Client: My target is an SCP2 domain-containing protein from Thermus, possibly just one domain of it. Its sequence is MELFTEAWAQAYCRKLNESEAYRKAASTWEGSLALAVRPDPKAGFPKGVAVVLDLWHGACRGAKAVEGEAEADFVIEADLATWQEVLEGRLEPLSALMRGLLELKKGTIAALAPYAQAAQELVKVAREVA

The starting minibinder is NLKKFSKEQKKRVKRRIKEEKDKKLEEAEEFGLSKEEVEKLFKKLLKELDEEGEKERFDDESIRRFFENIEEFFEILEEIIKKMAKQ

A model of the two together, with the target as the first chain:
């Protein structure tokens, strides 16, 4: 399934709702999350693309793909290649954030800190959307 | 009533963040992590403290939780560095 499409966003949201591990790890989380791809005309995203996940208390209440800048409580931005590495399990999301490969464009580090396990489960679920 | 961070709270947390930054810069050099990226992370955290400190809050619990989250972030960084050192 092609990443960052509307179909992928919907499938990802459904798969998150099927994950008990994600539900437990994210049980107190409140906030929408955008996974944003930097503009890349060669890749067909001249304005960039993002998937917005409406995450709340261990559930995904909806998802959408948007072109250009996404509106969400938290926005994490990276190149498409970086997202592929992270979502396919070759690059740990927190390591990528520490190394500056993922950039927190909106939101705070302090708000994300208690949810390291939830971030790992979020990415683990993405590998199952295939 | 709504509250802001006190001058003492900000000063104490700023000192804690700067101490941890120095520690992580030493670790970054030892384990081949970019000192520049470590500096960027801690600069962002200091900016968050300033911005959060200006917000009016409903209760002391929200303020305490923010400070606890910063300490948890330090623990997470330590865990990541230890994992990288094992590889």
């Amino acid at each position: 399934m092609e990443l960052f499409t509307e179909a992928w966003a919907q499938a990802y949201c459904r798969k998150l709702n099927e994950s008990e591990a994600y539900r437990k790890a994210a049980s107190t989380w409140e906030g929408s999350l955008a996974l944003a791809v930097r503009p890349d005309p060669k890749a067909g995203f001249p304005k960039g693309v993002a998937v917005v996940l409406d995450l709340w208390h261990g559930a995904c209440r909806g998802a959408k793909a948007v072109e250009g800048e996404a509106e969400a409580d938290f926005v994490i931005e990276a190149d498409l290649a970086t997202w592929q590495e992270v979502l396919e399990g070759r690059l740990e999301p927190l390591s990528a954030l520490m190394r500056g490969l993922l950039e927190l464009k909106k939101g705070t580090i302090a708000a994300l800190a208690p949810y390291a396990q939830a971030a790992q489960e979020l990415v683990k679920v993405a590998r199952e959307v295939a | 009533n709504l509250k802001k961070f006190s001058k003492e709270q900000k000063k104490r947390v700023k000192r804690r963040i700067k101490e941890e930054k120095d520690k992580k810069l030493e670790e970054a050099e030892e384990f081949g992590l970019s000192k520049e990226e470590v500096e960027k992370l801690f600069k962002k955290l200091l900016k968050e403290l300033d911005e959060e400190g200006e917000k009016e809050r409903f209760d002391d619990e929200s303020i305490r939780r923010f400070f606890e989250n910063i300490e948890e972030f330090f623990e997470i960084l330590e865990e990541i560095i230890k994992k990288m050192a094992k590889q």

Where does it sit?

Consultant: Its second and third helices lie against a largely helical patch of the target, including Leu94, Met98, Arg99 and the stretch from Gly107 to Ala116. All structures and effects here are computed, by comparing predicted interfaces, and none is measured.

Client: The binder's Lys44, in helix 2, rests against target Leu104 and Ile109 and hydrogen-bonds to the Gly107 backbone. Is K44V worth synthesizing for tighter binding?

Consultant: No, it is predicted to bind far worse, with no reliable placement on the target. Valine is probably too short for those contacts, and its side chain cannot hydrogen-bond.

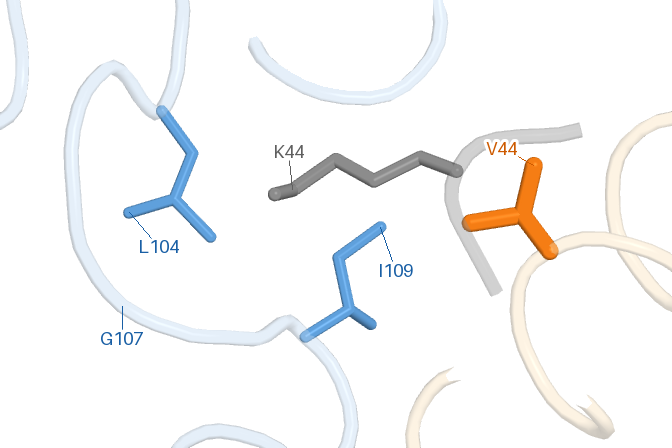
K44V near target Leu104, Gly107 and Ile109, with the old side chain gray, the new one orange and target residues blue. Dashes in these pictures mark polar contacts in a single prediction; the text follows the consensus of the predictions, so the two can differ.

Client: Next door, binder Leu45 also leans on target Ile109. If we make L45V, do we lose affinity?

Consultant: Yes, predicted affinity falls sharply, and the binding position becomes uncertain. Valine is still hydrophobic, but it may not reach Ile109, and it suits helices less well.

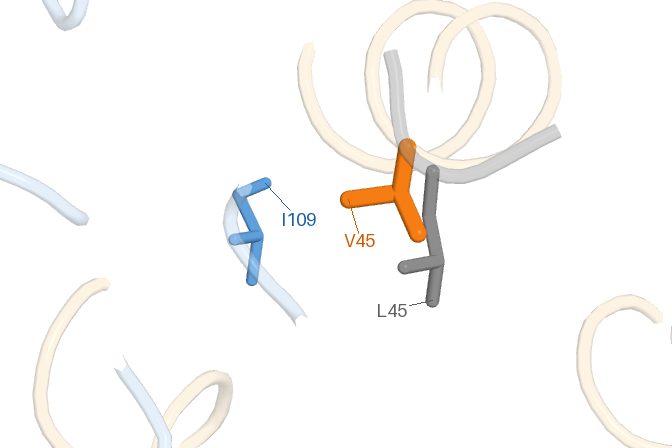
L45V, overlaid on the earlier pose, beside target Ile109.

Client: Would K44F, replacing the lysine that meets target Leu104, Gly107 and Ile109, hurt binding?

Consultant: Yes, it is predicted to hurt badly, leaving no dependable pose. Both a small and a large hydrophobic replacement fare poorly, suggesting that lysine's flexible reach and polar tip matter.

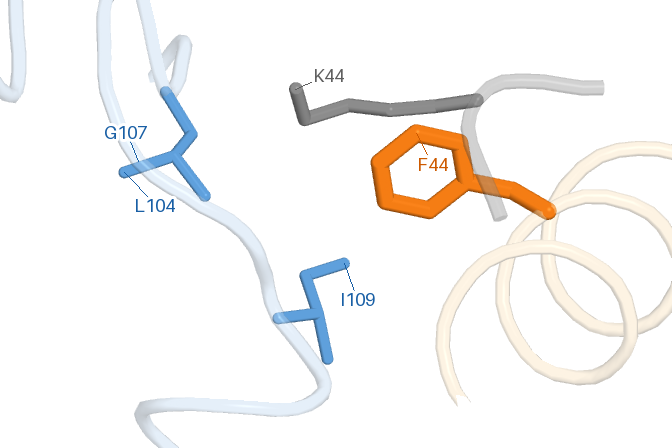
K44F with target Leu104, Gly107 and Ile109.

Client: In helix 3, binder Asn69 touches target Ala110 and Pro114 and hydrogen-bonds to the Ala110 backbone. Does N69L hold on as well?

Consultant: No, it is expected to hold less well, and its placement is unsure. Leucine is similar in size but lacks the amide, so the lost hydrogen bond is a plausible cause.

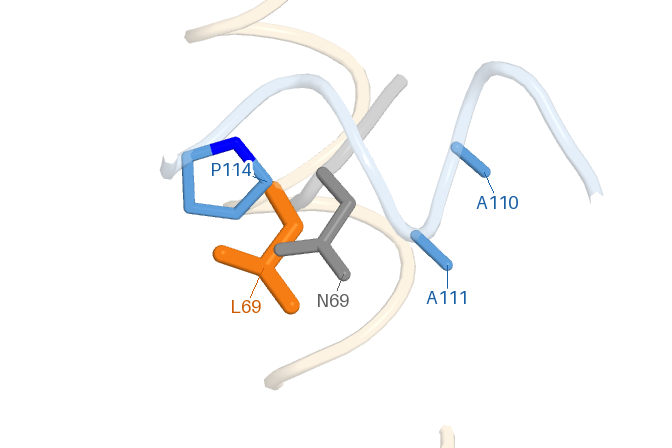
N69L, overlaid on the earlier pose, near target Ala110, Ala111 and Pro114.

Client: Binder Ile70 only grazes target Ala110. Is I70V worth making?

Consultant: No, predicted binding is far worse, with no clear docking position. So faint a contact doesn't explain that; perhaps the missing methyl group helps support the binder's own helices.

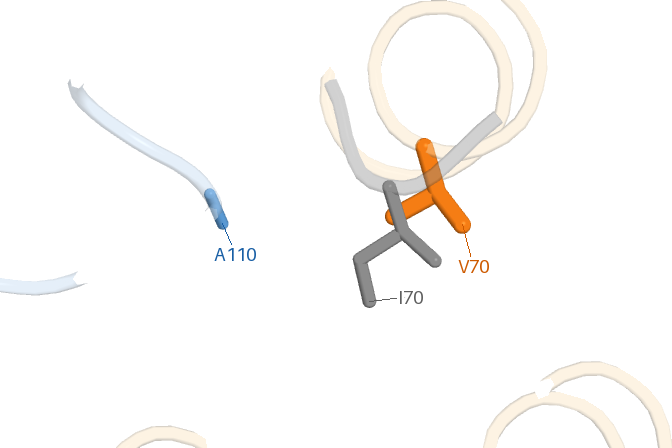
I70V, overlaid on the earlier pose, beside target Ala110.

Client: Further along helix 3, binder Ile80 sits against target Leu94 and Met98. Does I80T cost us affinity?

Consultant: No, we gain predicted affinity, and this becomes the best design so far. Thr80 keeps both contacts and adds target Ser95. Binder Ile81 now meets Met98, while binder Met84 meets Ser95 and Arg99. A smaller, partly polar side chain may let this end of the helix settle closer.

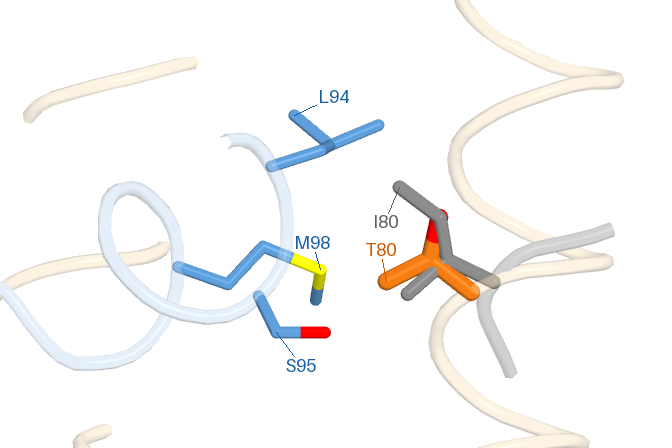
I80T with target Leu94, Ser95 and Met98.

Client: Building on that, would L45K/E72D/K83R hurt? Binder Leu45 contacts target Ile109, Glu72 brushes target Ala113 and Pro114, and Lys83 has no lasting contact.

Consultant: Yes, the predicted damage is large, and no trustworthy pose emerges. A charge against hydrophobic Ile109 is a suspect, but these mutations come together and cannot be blamed individually.

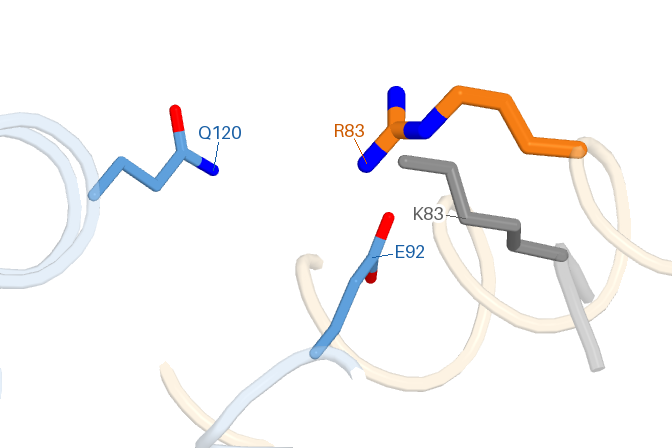
K83R from this candidate, overlaid on the earlier pose, near target Glu92 and Gln120.

Client: With just E72D added to the I80T design, shortening the residue that skims target Ala113 and Pro114, does the binder hold on as well?

Consultant: No, its modelled hold is weaker. Asp72 has no consistent target contact. Losing so light a touch is an incomplete explanation; aspartate's poorer fit in helices may contribute.

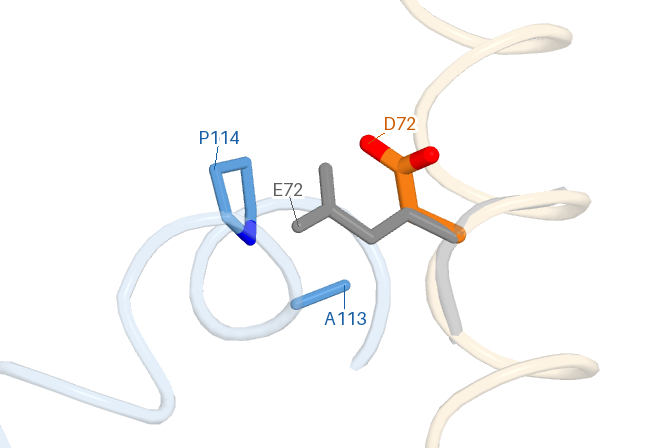
E72D near target Ala113 and Pro114.

Client: Binder Glu48 lies against target Thr108 and Ile109 and hydrogen-bonds to the Ile109 and Ala110 backbone. Binder Glu72 brushes Ala113 and Pro114, and Ile76 contacts Ala113 and Ala116. Should I synthesize E48R/E72H/I76R?

Consultant: No, it is predicted to bind far worse and finds no convincing position. Arginine cannot accept backbone hydrogen bonds as glutamate does, and at position 76 it could crowd the alanines. Either might contribute.

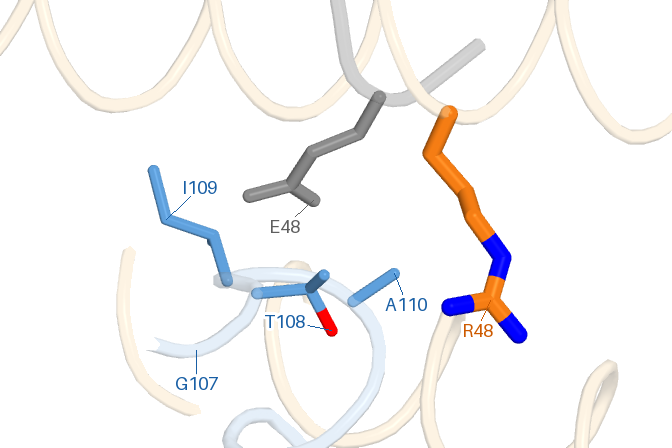
E48R from this candidate, overlaid on the earlier pose, with target Gly107, Thr108, Ile109 and Ala110.

Client: Binder Lys44, Glu48 and Phe73 all touch target Ile109, and the first two also bond to the nearby backbone. Do we lose affinity with K44E/E48L/F73R?

Consultant: Yes, computed affinity drops steeply, and the pose is unresolved. The candidate reverses one charge, removes a hydrogen-bond acceptor and swaps an aromatic ring for a charged group. Together these probably spoil the fit around Ile109.

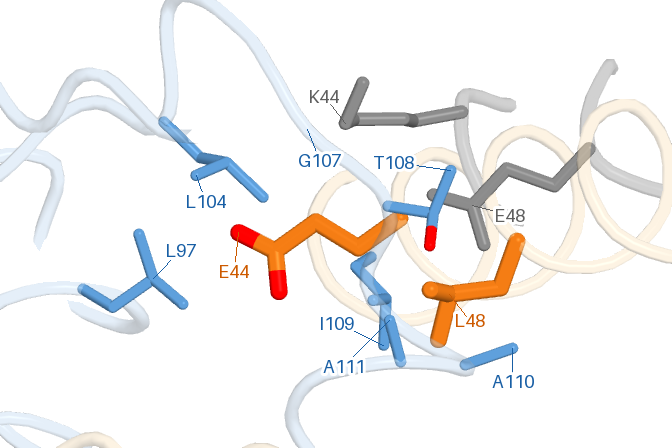
K44E and E48L, overlaid on the earlier pose, with target Leu97, Leu104 and Gly107 through Ala111.

Client: Would L33F/L41Q/F73Y hurt? Binder Leu33, in a loop, grazes target Met98, Leu41 rests on it, and Phe73 meets target Ile109.

Consultant: Yes, severely, according to the prediction, which cannot place it firmly. Glutamine and tyrosine bring polar groups to hydrophobic contacts, and phenylalanine adds bulk. Their separate effects are unknown.

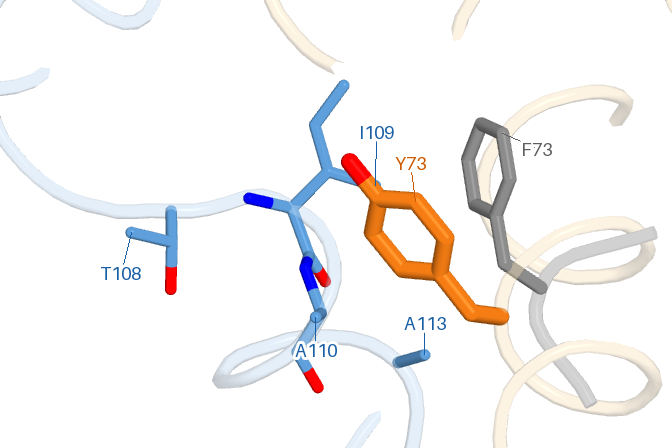
F73Y from this candidate, overlaid on the earlier pose, near target Thr108, Ile109, Ala110 and Ala113.

Client: Binder Met84, late in helix 3, lies against target Ser95 and Arg99. Does M84E hold on as well as before?

Consultant: Yes, about as well in the prediction. Glu84 hydrogen-bonds to Ser95 and forms a salt bridge with Arg99. Elsewhere, the binder's Gly32 backbone bonds to Arg99, its Lys40 pairs with target Glu103, and its Ile70 meets target Ala110. These gains may merely offset methionine's packing and the cost of shedding water from charged groups. The best design so far keeps Met84.

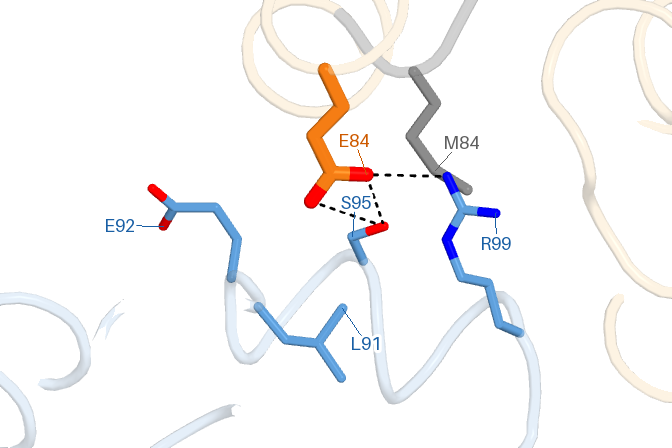
M84E with target Leu91, Glu92, Ser95 and Arg99.

Client: Is L41N worth making, given that binder Leu41 in helix 2 rests on target Met98?

Consultant: No, expected binding is much weaker, with no settled pose. Methionine offers a hydrophobic surface, which a short, polar asparagine probably covers poorly.

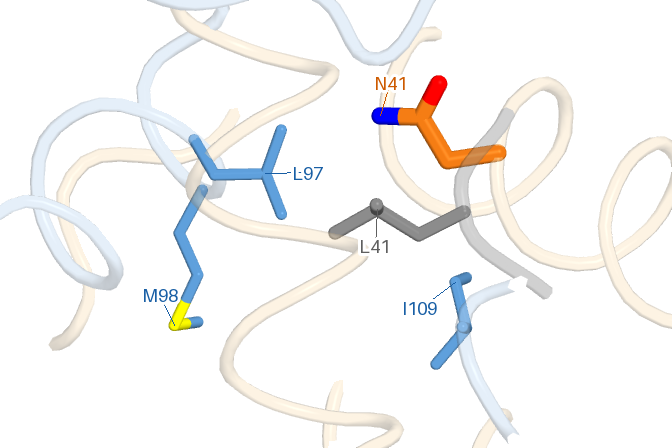
L41N, overlaid on the earlier pose, near target Leu97, Met98 and Ile109.

Client: Binder Lys44 still contacts target Leu104, Ile109 and the Gly107 backbone. Does K44F lose affinity now that Thr80 is present?

Consultant: Yes, predicted affinity again falls a long way, and the placement is unreliable. Thr80 apparently cannot compensate for a rigid ring with no hydrogen-bonding tip at position 44.

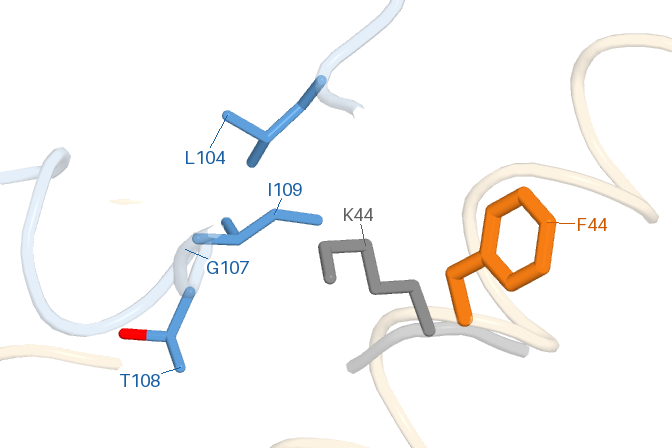
K44F, overlaid on the earlier pose, with target Leu104, Gly107, Thr108 and Ile109.

Client: Would L33V/L41V/E48F hurt? Binder Leu33 brushes target Met98, Leu41 contacts it, and Glu48 bonds to the backbone of target Ile109 and Ala110.

Consultant: Yes, a large loss is predicted, without a credible pose. The valines may cover Met98 less well, and phenylalanine cannot make glutamate's hydrogen bonds, though no single cause is isolated.

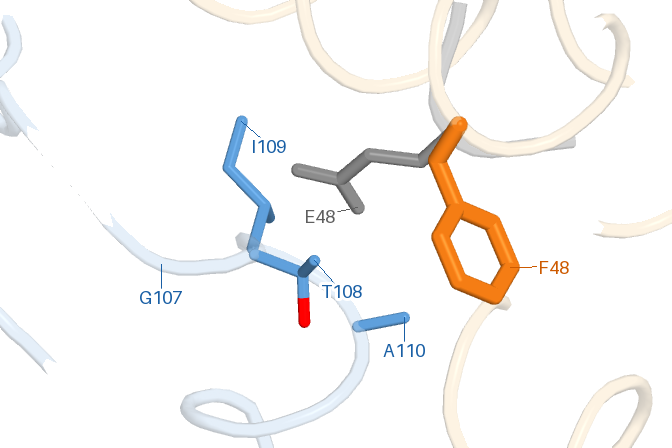
E48F from this candidate, overlaid on the earlier pose, with target Gly107, Thr108, Ile109 and Ala110.

Client: Binder Leu77 reaches target Met98 from helix 3. Does L77Q hold on as well?

Consultant: No, its predicted hold is far weaker and its position doubtful. As with asparagine at position 41, a polar amide seems a poor partner for Met98.

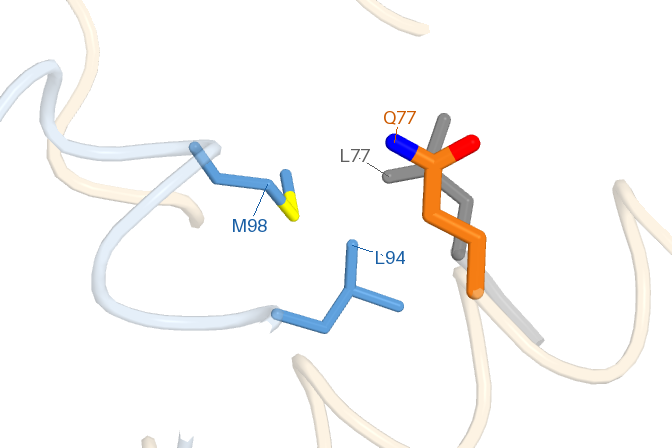
L77Q, overlaid on the earlier pose, near target Leu94 and Met98.

Client: Back to binder Asn69, which bonds to the target's Ala110 backbone and touches Ala110 and Pro114. Is N69Q worth synthesizing?

Consultant: Yes, likely so: predicted binding improves, making I80T/N69Q the best design so far. Gln69 rests on Pro114 and hydrogen-bonds to its backbone instead, and the binder shifts. Its Leu45 gains target Ala110, Glu52 bonds to target Thr108, and Arg65 meets target Thr28. Meanwhile, binder Lys44 leaves Leu104, Phe66 leaves Ala110, and Phe73 leaves Ile109. Glutamine keeps the amide that leucine lacks, and its extra length may permit the new arrangement.

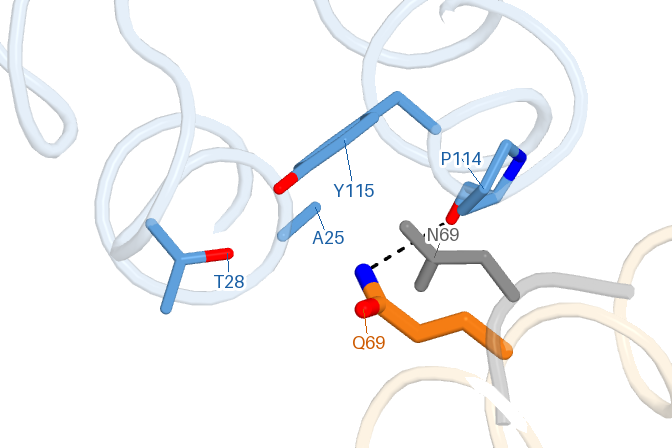
N69Q, with the old binder overlaid on the new pose, near target Ala25, Thr28, Pro114 and Tyr115.

Client: Binder Ser6 is in a loop, Glu20 and Phe31 are in helix 1, and none stays in touch with the target. If we add S6T/E20Q/F31L, do we lose affinity?

Consultant: No, predicted affinity rises, so all three are kept. The new residues make no lasting target contact either, though binder Ile70 now meets target Ala113. The effect may be indirect, through the binder's own fold; the contacts don't reveal which mutation helps.

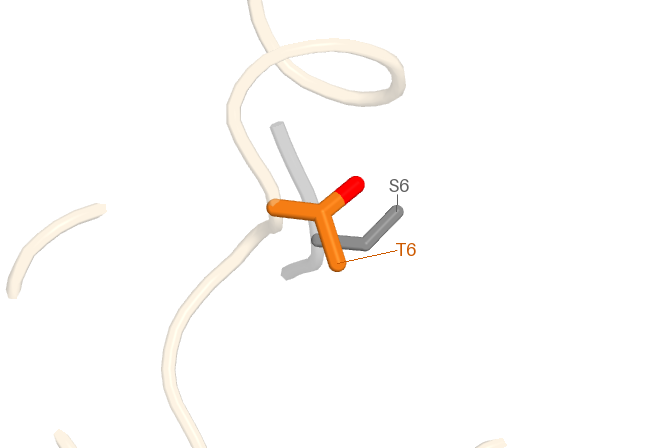
S6T from this candidate, with no target residue close enough to be drawn.

Client: Which design is best overall?

Consultant: The one carrying S6T/E20Q/F31L/N69Q/I80T, with a confidently modelled interface and far better predicted binding than the start. Its sequence is NLKKFTKEQKKRVKRRIKEQKDKKLEEAEELGLSKEEVEKLFKKLLKELDEEGEKERFDDESIRRFFEQIEEFFEILEETIKKMAKQ

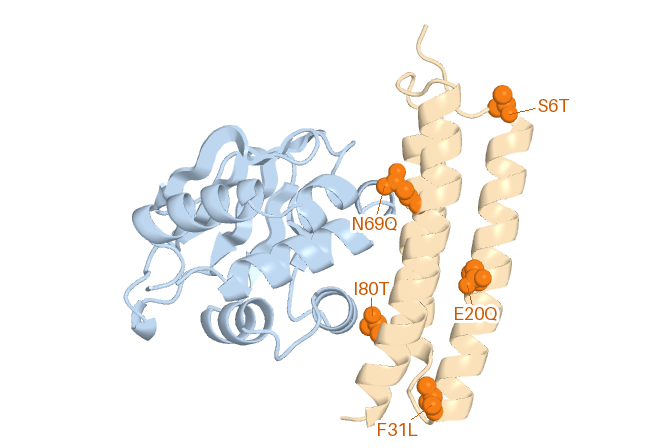
The final complex, with the target pale blue, the binder pale orange and side chains that differ from the start as orange spheres.

Client: So what does this target want from a binder?

Consultant: The predictions favor hydrophobic cover with well-placed polar groups. On the binder, that means leucines at 41 and 77 against target Met98, and Leu45 against target Ile109 and Ala110. Binder Ile70, Phe73 and Ile76 cover the patch around target Ala113 and Ala116, although the last two are changed only in combinations.

Among the binder's polar residues, the predictions favor long, flexible Lys44 beside target Ile109, and Gln69 bonding to the target's Pro114 backbone. Glu48 accepts hydrogen bonds from the Ile109 and Ala110 backbone and looks worth keeping, though it too is never changed alone. Small Thr80 suits target Leu94 and Ser95, and in the final model it bonds to target Glu92. Position 84 tolerates methionine or glutamate beside target Arg99.

The predictions argue against polar replacements for the leucines facing Met98, valine or phenylalanine at 44, leucine at 69, and shortening the binder's Leu45, Ile70 or Glu72, even where the contact looks minor.